The binder covered a face of a winged helix-turn-helix domain-containing protein from Micrococcaceae. This surface spanned helices, loops and strands, mixing several arginines with aromatic side chains and an aspartate.

Target sequence: MSESLTQTARILKPLKTNGSATNRELNRICFRFSARIHDLRREGWDILSVREKDGLWVFYLKGHRDDQGKAA

Starting design, an 89-residue minibinder: SILKILERYIELFLENPEEGAKAGKEFLKEFPENGPYPFELAPFFLDLRMFADFLLSDPSSDEELREQFRKDLREALKEVREKIREASS

Predicted complex (target, then binder):
């Protein structure tokens, strides 16, 4: 069983549920979540990384490319 | 090579706070956020950018976040070194 696939699903869940997650929250789920963010982006998830301050970053789930047009 | 450059920045980031902050400033200047980087290397650039930003924004009061970054960078260093080995064979 690939750990990266499991961790990718675990990272996606709070992003879908809350719309966003901080780097602190994502690090509690898995180490090096940046690789999982990359995996999600490769799968078509539109994730915006926003620098807040003092090392805090927020990742916003903006949607998925297969859902383009549904918001209209 | 860009992998060797990334390896060096990660090593400097992990060395000590003063060298890390200096390297972080140089990294952000050399690698602007929107530059054309190899897509497969994007996680490394995100790791380094986040930590560089942390090192430049007075990290002394947030030991937990510092340890999270350092753990992530140690893993990233292993991956970069593996990729360098693969490219040399």
């Amino acid at each position: 069983m690939s750990e990266s696939l499991t961790q990718t699903a675990r990272i996606l869940k709070p992003l879908k549920t809350n719309g966003s997650a901080t780097n602190r929250e994502l690090n509690r789920i898995c180490f090096r979540f940046s690789a999982r963010i990359h995996d999600l982006r490769r799968e078509g998830w539109d994730i915006l990384s926003v620098r807040e301050k003092d090392g805090l970053w927020v990742f916003y789930l903006k949607g998925h490319r297969d859902d383009q047009g549904k918001a209209a | 090579s860009i992998l060797k450059i990334l390896e060096r920045y990660i090593e400097l980031f992990l060395e000590n706070p003063e060298e890390g902050a200096k390297a972080g400033k140089e990294f952000l200047k050399e690698f602007p956020e929107n530059g054309p980087y190899p897509f497969e290397l994007a996680p490394f650039f995100l790791d380094l950018r986040m930590f560089a930003d942390f090192l430049l924004s007075d990290p002394s009061s947030d030991e937990e976040l510092r340890e999270q970054f350092r753990k992530d960078l140690r893993e990233a260093l292993k991956e970069v070194r593996e990729k360098i080995r693969e490219a040399s064979s």

All structures and binding outcomes here were computed, and none was checked by experiment.

## Design 1

In p.Pro43Ala + p.Glu64Asp, the old proline had rested on target Ala35 and His38, while the glutamate had grazed target Arg24 and Arg28. Predicted binding was weaker than for the starting design. Ala43 kept only His38 and Asp64 made no steady contact, so either change may have cost useful reach.

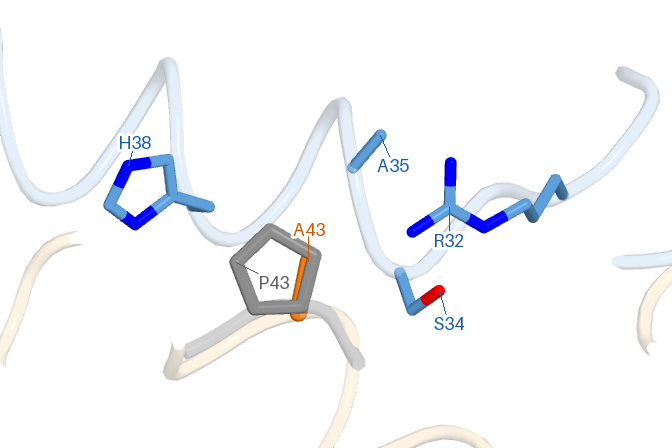
The p.Pro43Ala change near target Ala35 and His38, with the old side chain gray, the new one orange and target residues blue. Dashes in these pictures mark polar contacts in a single prediction; only those that persist from model to model count as bonds in the text.

## Design 2

With p.Leu46Lys + p.Glu64Asp, the aspartate returned, and lysine replaced a leucine lying against target Ser34. The predicted effect was strongly negative, leaving no reliable bound arrangement. A positive charge may have been unwelcome on this arginine-rich face.

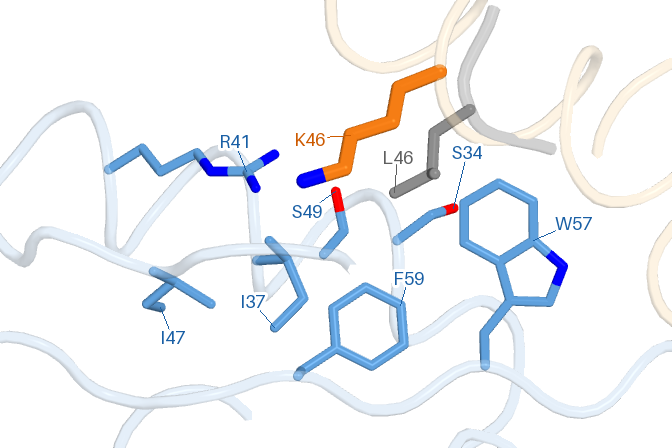
The p.Leu46Lys change, overlaid on the earlier pose, near target Ser34, Trp57 and Phe59.

## Design 3

Next came p.Met50Ile + p.Ala76Trp. The methionine had nestled against target Phe33, Trp57 and Phe59, and the alanine against target Arg32. By the model, this design was far less likely to bind and could not be placed with confidence. Branched isoleucine may have fitted the aromatics poorly, or tryptophan may have crowded Arg32.

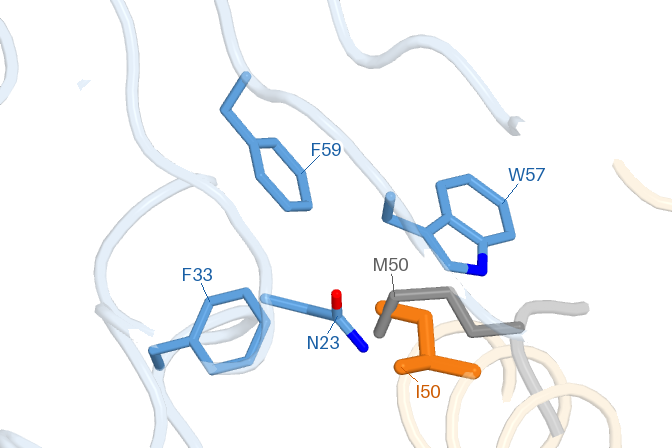
The p.Met50Ile change among target Phe33, Trp57 and Phe59.

## Design 4

The pair p.Pro36Lys + p.Pro59Tyr replaced loop prolines that had no steady target contact. Predicted binding was stronger, making this the running best. Tyr59 lay against target Asp54, while Lys36 stayed out of contact. Binder Leu46 and Asp53 also gained contacts with target Trp57, though binder Asp62 lost its salt bridge to target Arg24. The tyrosine plausibly helped by extending the interface, but it was not tested alone.

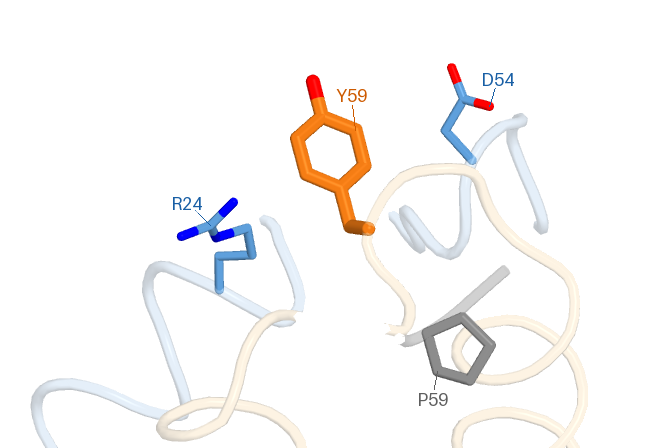
The p.Pro59Tyr change near target Arg24 and Asp54, with the old binder overlaid on the new pose.

## Design 5

In p.Arg49Trp + p.Asp58Pro + p.Leu65Glu, the arginine had leaned on target Trp57, the aspartate had sat near the like-charged target Asp54, and the leucine had brushed target Arg24. The predicted effect was positive, and all three changes entered the running best. Trp49 met Trp57, Pro58 rested on Asp54, and Glu65 formed a salt bridge with Arg24. Binder Glu75 also gained one with target Arg32. Aromatic packing, relief of repulsion and charge pairing could each have contributed.

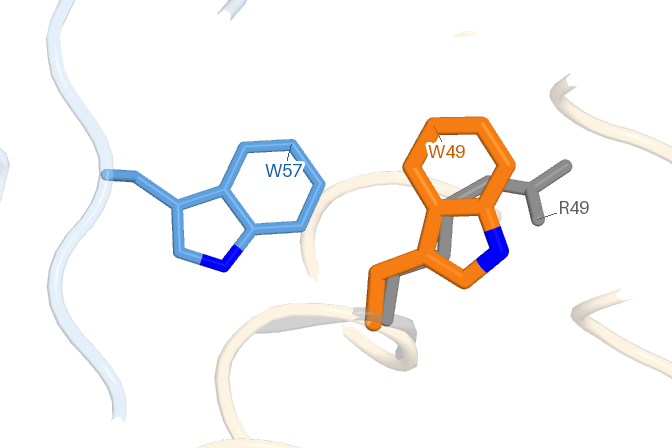
The p.Arg49Trp change beside target Trp57.

## Design 6

The changes p.Pro58Asn + p.Glu65Val + p.Glu79Asp altered the proline on target Asp54 and the glutamates paired with target Arg24 and Arg32, respectively. Predicted binding weakened. Asp79 kept its salt bridge, but Asn58 only grazed Asp54, Val65 made no steady contact, and binder Glu75 let go of Arg32. Reduced charge pairing was a likely cause.

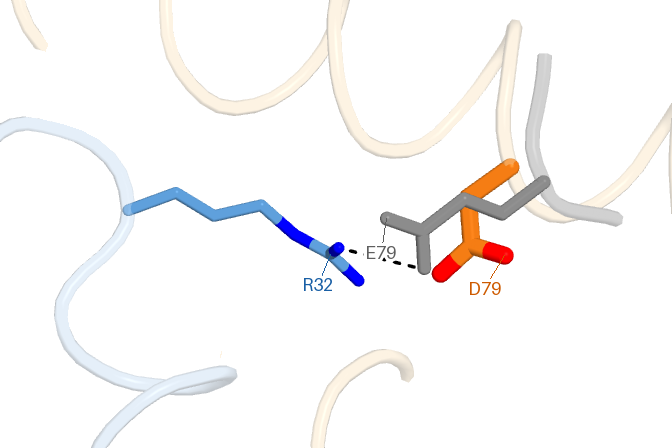
The p.Glu79Asp change beside target Arg32.

## Design 7

Before p.Glu40Pro + p.Phe44Arg + p.Glu75Trp, binder Glu40 had hydrogen-bonded to target His38 and paired with target Arg42. Phe44 had skimmed target Arg32, while Glu75 had paired with it and touched target Phe31. Predicted binding was much weaker, and no dependable complex emerged. Removing two acids while adding an arginine probably worked against this positive surface.

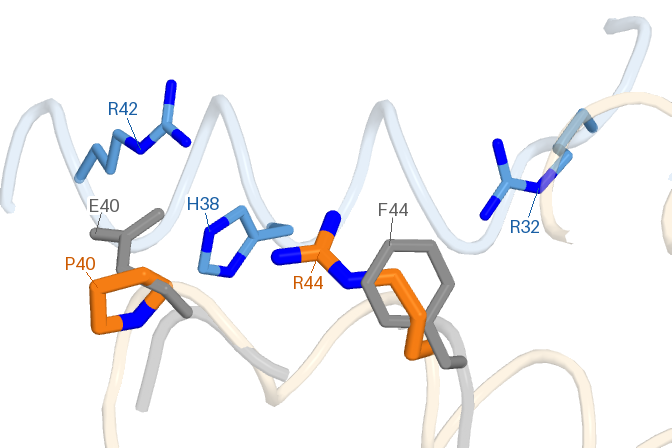
The p.Glu40Pro and p.Phe44Arg changes, overlaid on the earlier pose, near target Arg32, His38 and Arg42.

## Design 8

In p.Asp47Glu + p.Lys71His + p.Ala76Arg, the aspartate had made a salt bridge to target Arg32 and a hydrogen bond to target Ser34. The lysine and alanine had lightly touched target Phe31 and Arg32, respectively. The model found binding far less likely and settled on no convincing placement. The longer acid may have upset the polar geometry, or Arg76 may have repelled Arg32.

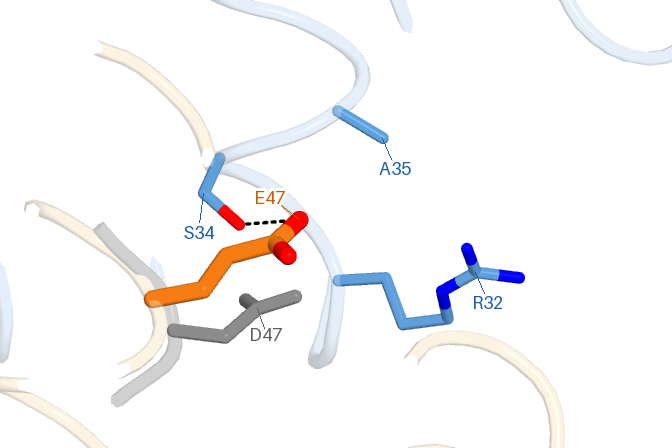
The p.Asp47Glu change near target Arg32, Ser34 and Ala35.

## Design 9

The set p.Glu40Ala + p.Asp47Lys + p.Glu65Arg replaced acids paired with target Arg42, Arg32 and Arg24, respectively. Its predicted effect was sharply negative, with the binding position left unresolved. One neutralized charge and two reversed ones probably traded attraction for repulsion.

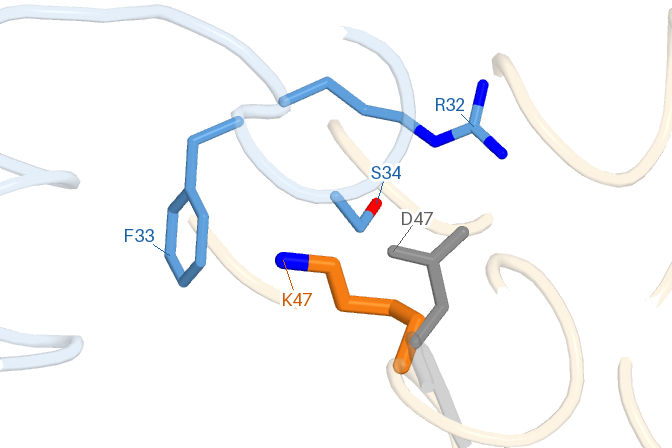
The p.Asp47Lys change, overlaid on the earlier pose, near target Arg32, Phe33 and Ser34.

## Design 10

For p.Leu46Tyr + p.Lys71Ala, the leucine had been seated against target Ser34, Trp57 and Phe59, and the lysine had just reached target Phe31. Binding was less likely, by the model. Tyr46 kept Trp57 but exchanged Ser34 and Phe59 for target Ser49, while Ala71 still grazed Phe31. Binder Glu40 lost its polar links to target His38 and Arg42. The larger, more polar ring may have suited the leucine's niche poorly.

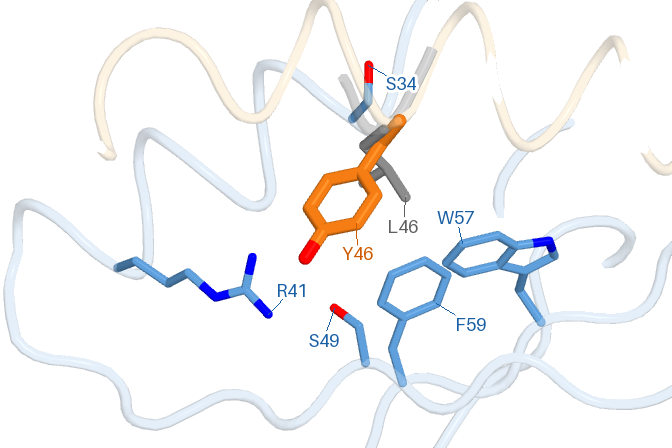
The p.Leu46Tyr change near target Ser34, Ser49, Trp57 and Phe59.

## Design 11

In p.Asn16Asp + p.Tyr59Pro, the asparagine had made no steady contact, and the tyrosine had covered target Asp54. The predicted effect was negative. Neither new residue engaged the target, and binder Glu75 lost its salt bridge to target Arg32. This reversal supported the inference that Tyr59 contributed.

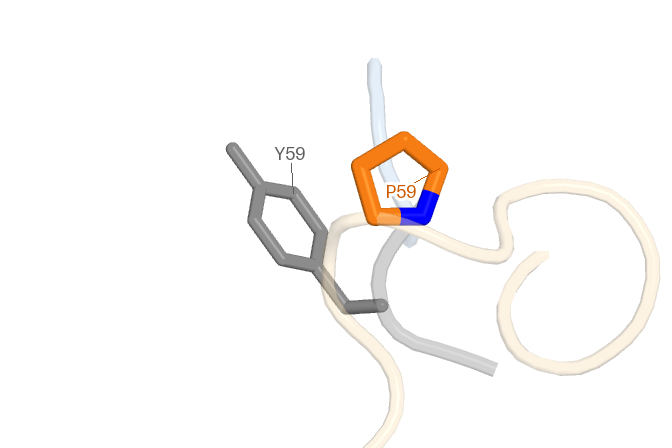
The p.Tyr59Pro change, with the old binder overlaid on the new pose and no target residue near enough to draw.

## Design 12

With p.Pro58Leu + p.Glu65Val + p.Ala76Ile, the outgoing residues had respectively rested on target Asp54, paired with target Arg24 and brushed target Arg32. Predicted binding was far weaker. Ile76 pressed on Arg32, but Leu58 and Val65 lacked steady contacts, and binder Phe39 and Glu40 lost contacts along the target helix carrying His38. Added bulk at 76 may have compounded the missing salt bridges.

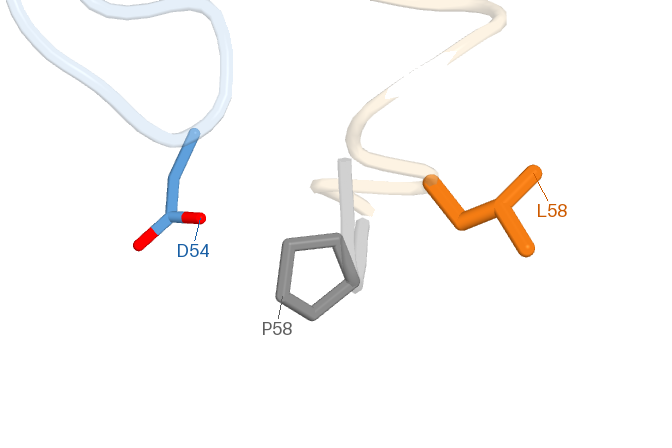
The p.Pro58Leu change near target Asp54.

## Design 13

The changes p.Phe44Leu + p.Tyr59Phe involved rings that had skimmed target Arg32 and lain on target Asp54, respectively. This design was less likely to bind, by the model. Both replacements kept those contacts, although binder Glu75 lost its salt bridge to Arg32. The contacts did not reveal which change was responsible.

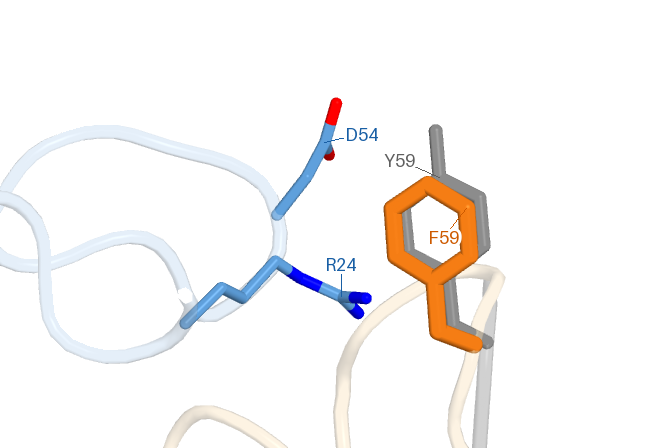
The p.Tyr59Phe change near target Arg24 and Asp54.

## Design 14

In p.Asp53Glu + p.Phe54Met, the aspartate had paired with target Arg51 and hydrogen-bonded to target Trp57, while the phenylalanine had grazed target Gly55. The predicted effect was large and negative. Glu53 kept the salt bridge but lost Trp57, and Met54 still grazed Gly55. Binder Glu40, Pro58 and Glu75 also lost interactions. The shorter acid may have been better placed to serve both partners.

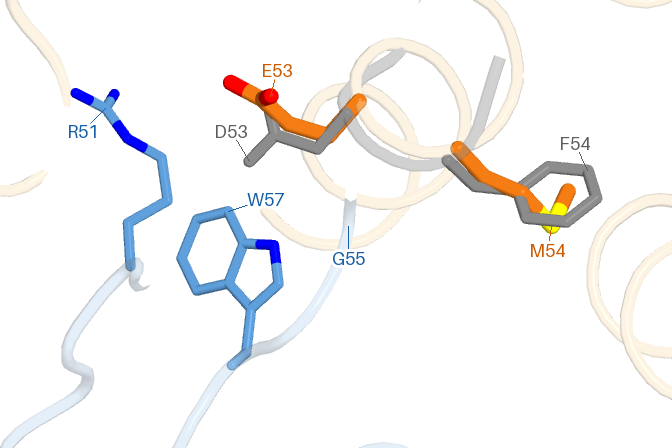
The p.Asp53Glu and p.Phe54Met changes near target Arg51, Gly55 and Trp57.

## Design 15

Before p.Met50Tyr + p.Phe54Asp + p.Glu79Asp, the methionine had contacted target Phe33 and Trp57, the phenylalanine had brushed target Gly55, and the glutamate had paired with target Arg32. Predicted binding fell steeply, and no trustworthy pose remained. Asp79 had kept its salt bridge in design 6, so suspicion fell more on the rigid ring at 50 or the charge at 54.

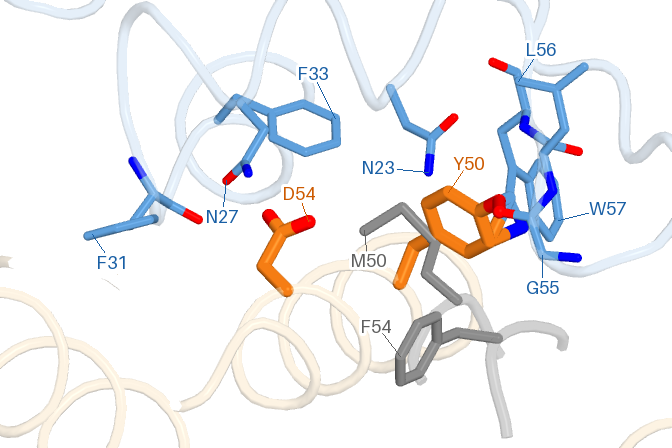
The p.Met50Tyr and p.Phe54Asp changes near target Phe33, Gly55 and Trp57.

## Design 16

The pair p.Phe44Tyr + p.Phe69Tyr added hydroxyls to rings that had, respectively, skimmed target Arg32 and made no steady contact. By the model, binding became more likely, and this became the running best. Tyr69 hydrogen-bonded to target Asn23, while Tyr44 still only skimmed Arg32. The new bond was a plausible source of the gain, which came despite binder Glu40 losing its links to target His38 and Arg42.

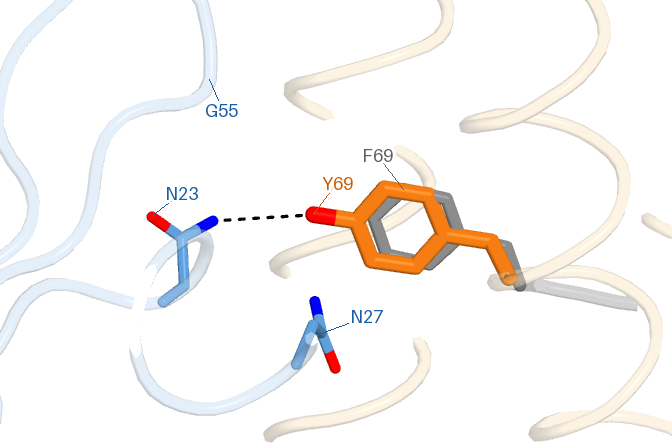
The p.Phe69Tyr change near target Asn23, Asn27 and Gly55.

## Design 17

In p.Tyr44Phe + p.Ala76Phe, both old residues had lightly touched target Arg32. Predicted binding was much weaker. Phe44 kept its light touch and Phe76 pressed against Arg32, while binder Asp72 lost its packing and Glu75 its salt bridge there. Binder Tyr69 also lost its bond to target Asn23. Since Phe44 had been tolerated earlier, crowding by Phe76 was the likelier cause.

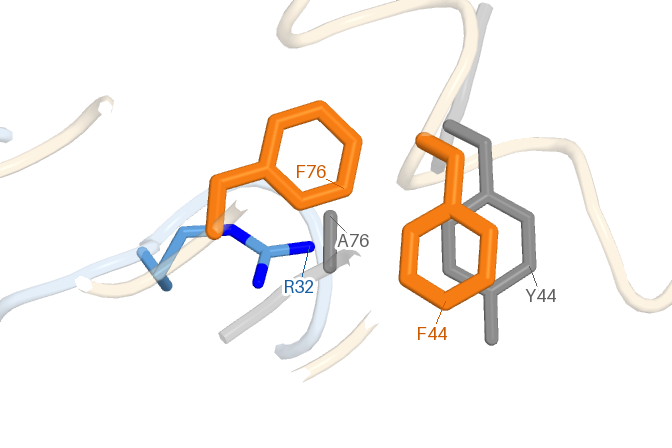
The p.Ala76Phe and p.Tyr44Phe changes around target Arg32.

## What the predictions favored

Design 16 was the overall best, with a confidently modelled interface and far stronger predicted binding than the start. It carried p.Pro36Lys + p.Phe44Tyr + p.Arg49Trp + p.Asp58Pro + p.Pro59Tyr + p.Leu65Glu + p.Phe69Tyr.

Final sequence: SILKILERYIELFLENPEEGAKAGKEFLKEFPENGKYPFELAPYFLDLWMFADFLLSPYSSDEEEREQYRKDLREALKEVREKIREASS

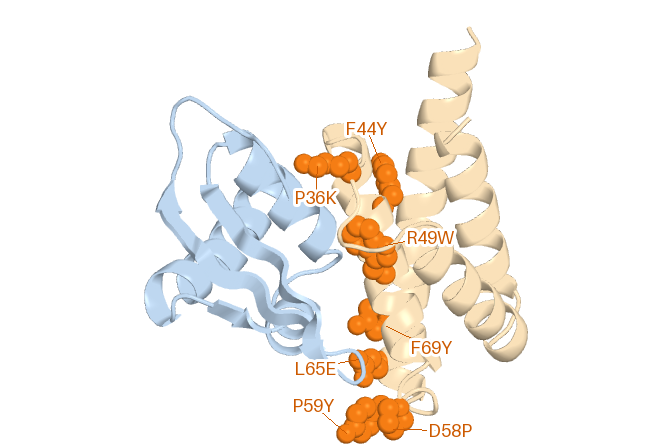
The final complex, with the target pale blue, the binder pale orange and side chains that differ from the start as orange spheres.

The predictions favored acids facing the target's arginines: binder Asp47, Glu75 and Glu79 at Arg32, Glu65 at Arg24, and Glu33 and Asp53 at Arg51. Short aspartates seemed to suit 47 and 53, where they also hydrogen-bonded to target Ser34 and Trp57, respectively.

Hydrophobic binder residues Leu46, Trp49 and Met50 covered the aromatic patch around target Trp57, while Phe39 and Pro43 rested on target His38. At the edges, the model favored binder Pro58 and Tyr59 against target Asp54, and Tyr69 offering a hydroxyl to target Asn23.

Changes came in groups, so lessons about single positions remained inferences. The predictions argued against new positive charges facing the arginines, against replacing Leu46 or Met50, and against anything larger than alanine at binder position 76, where every enlargement accompanied a large predicted loss.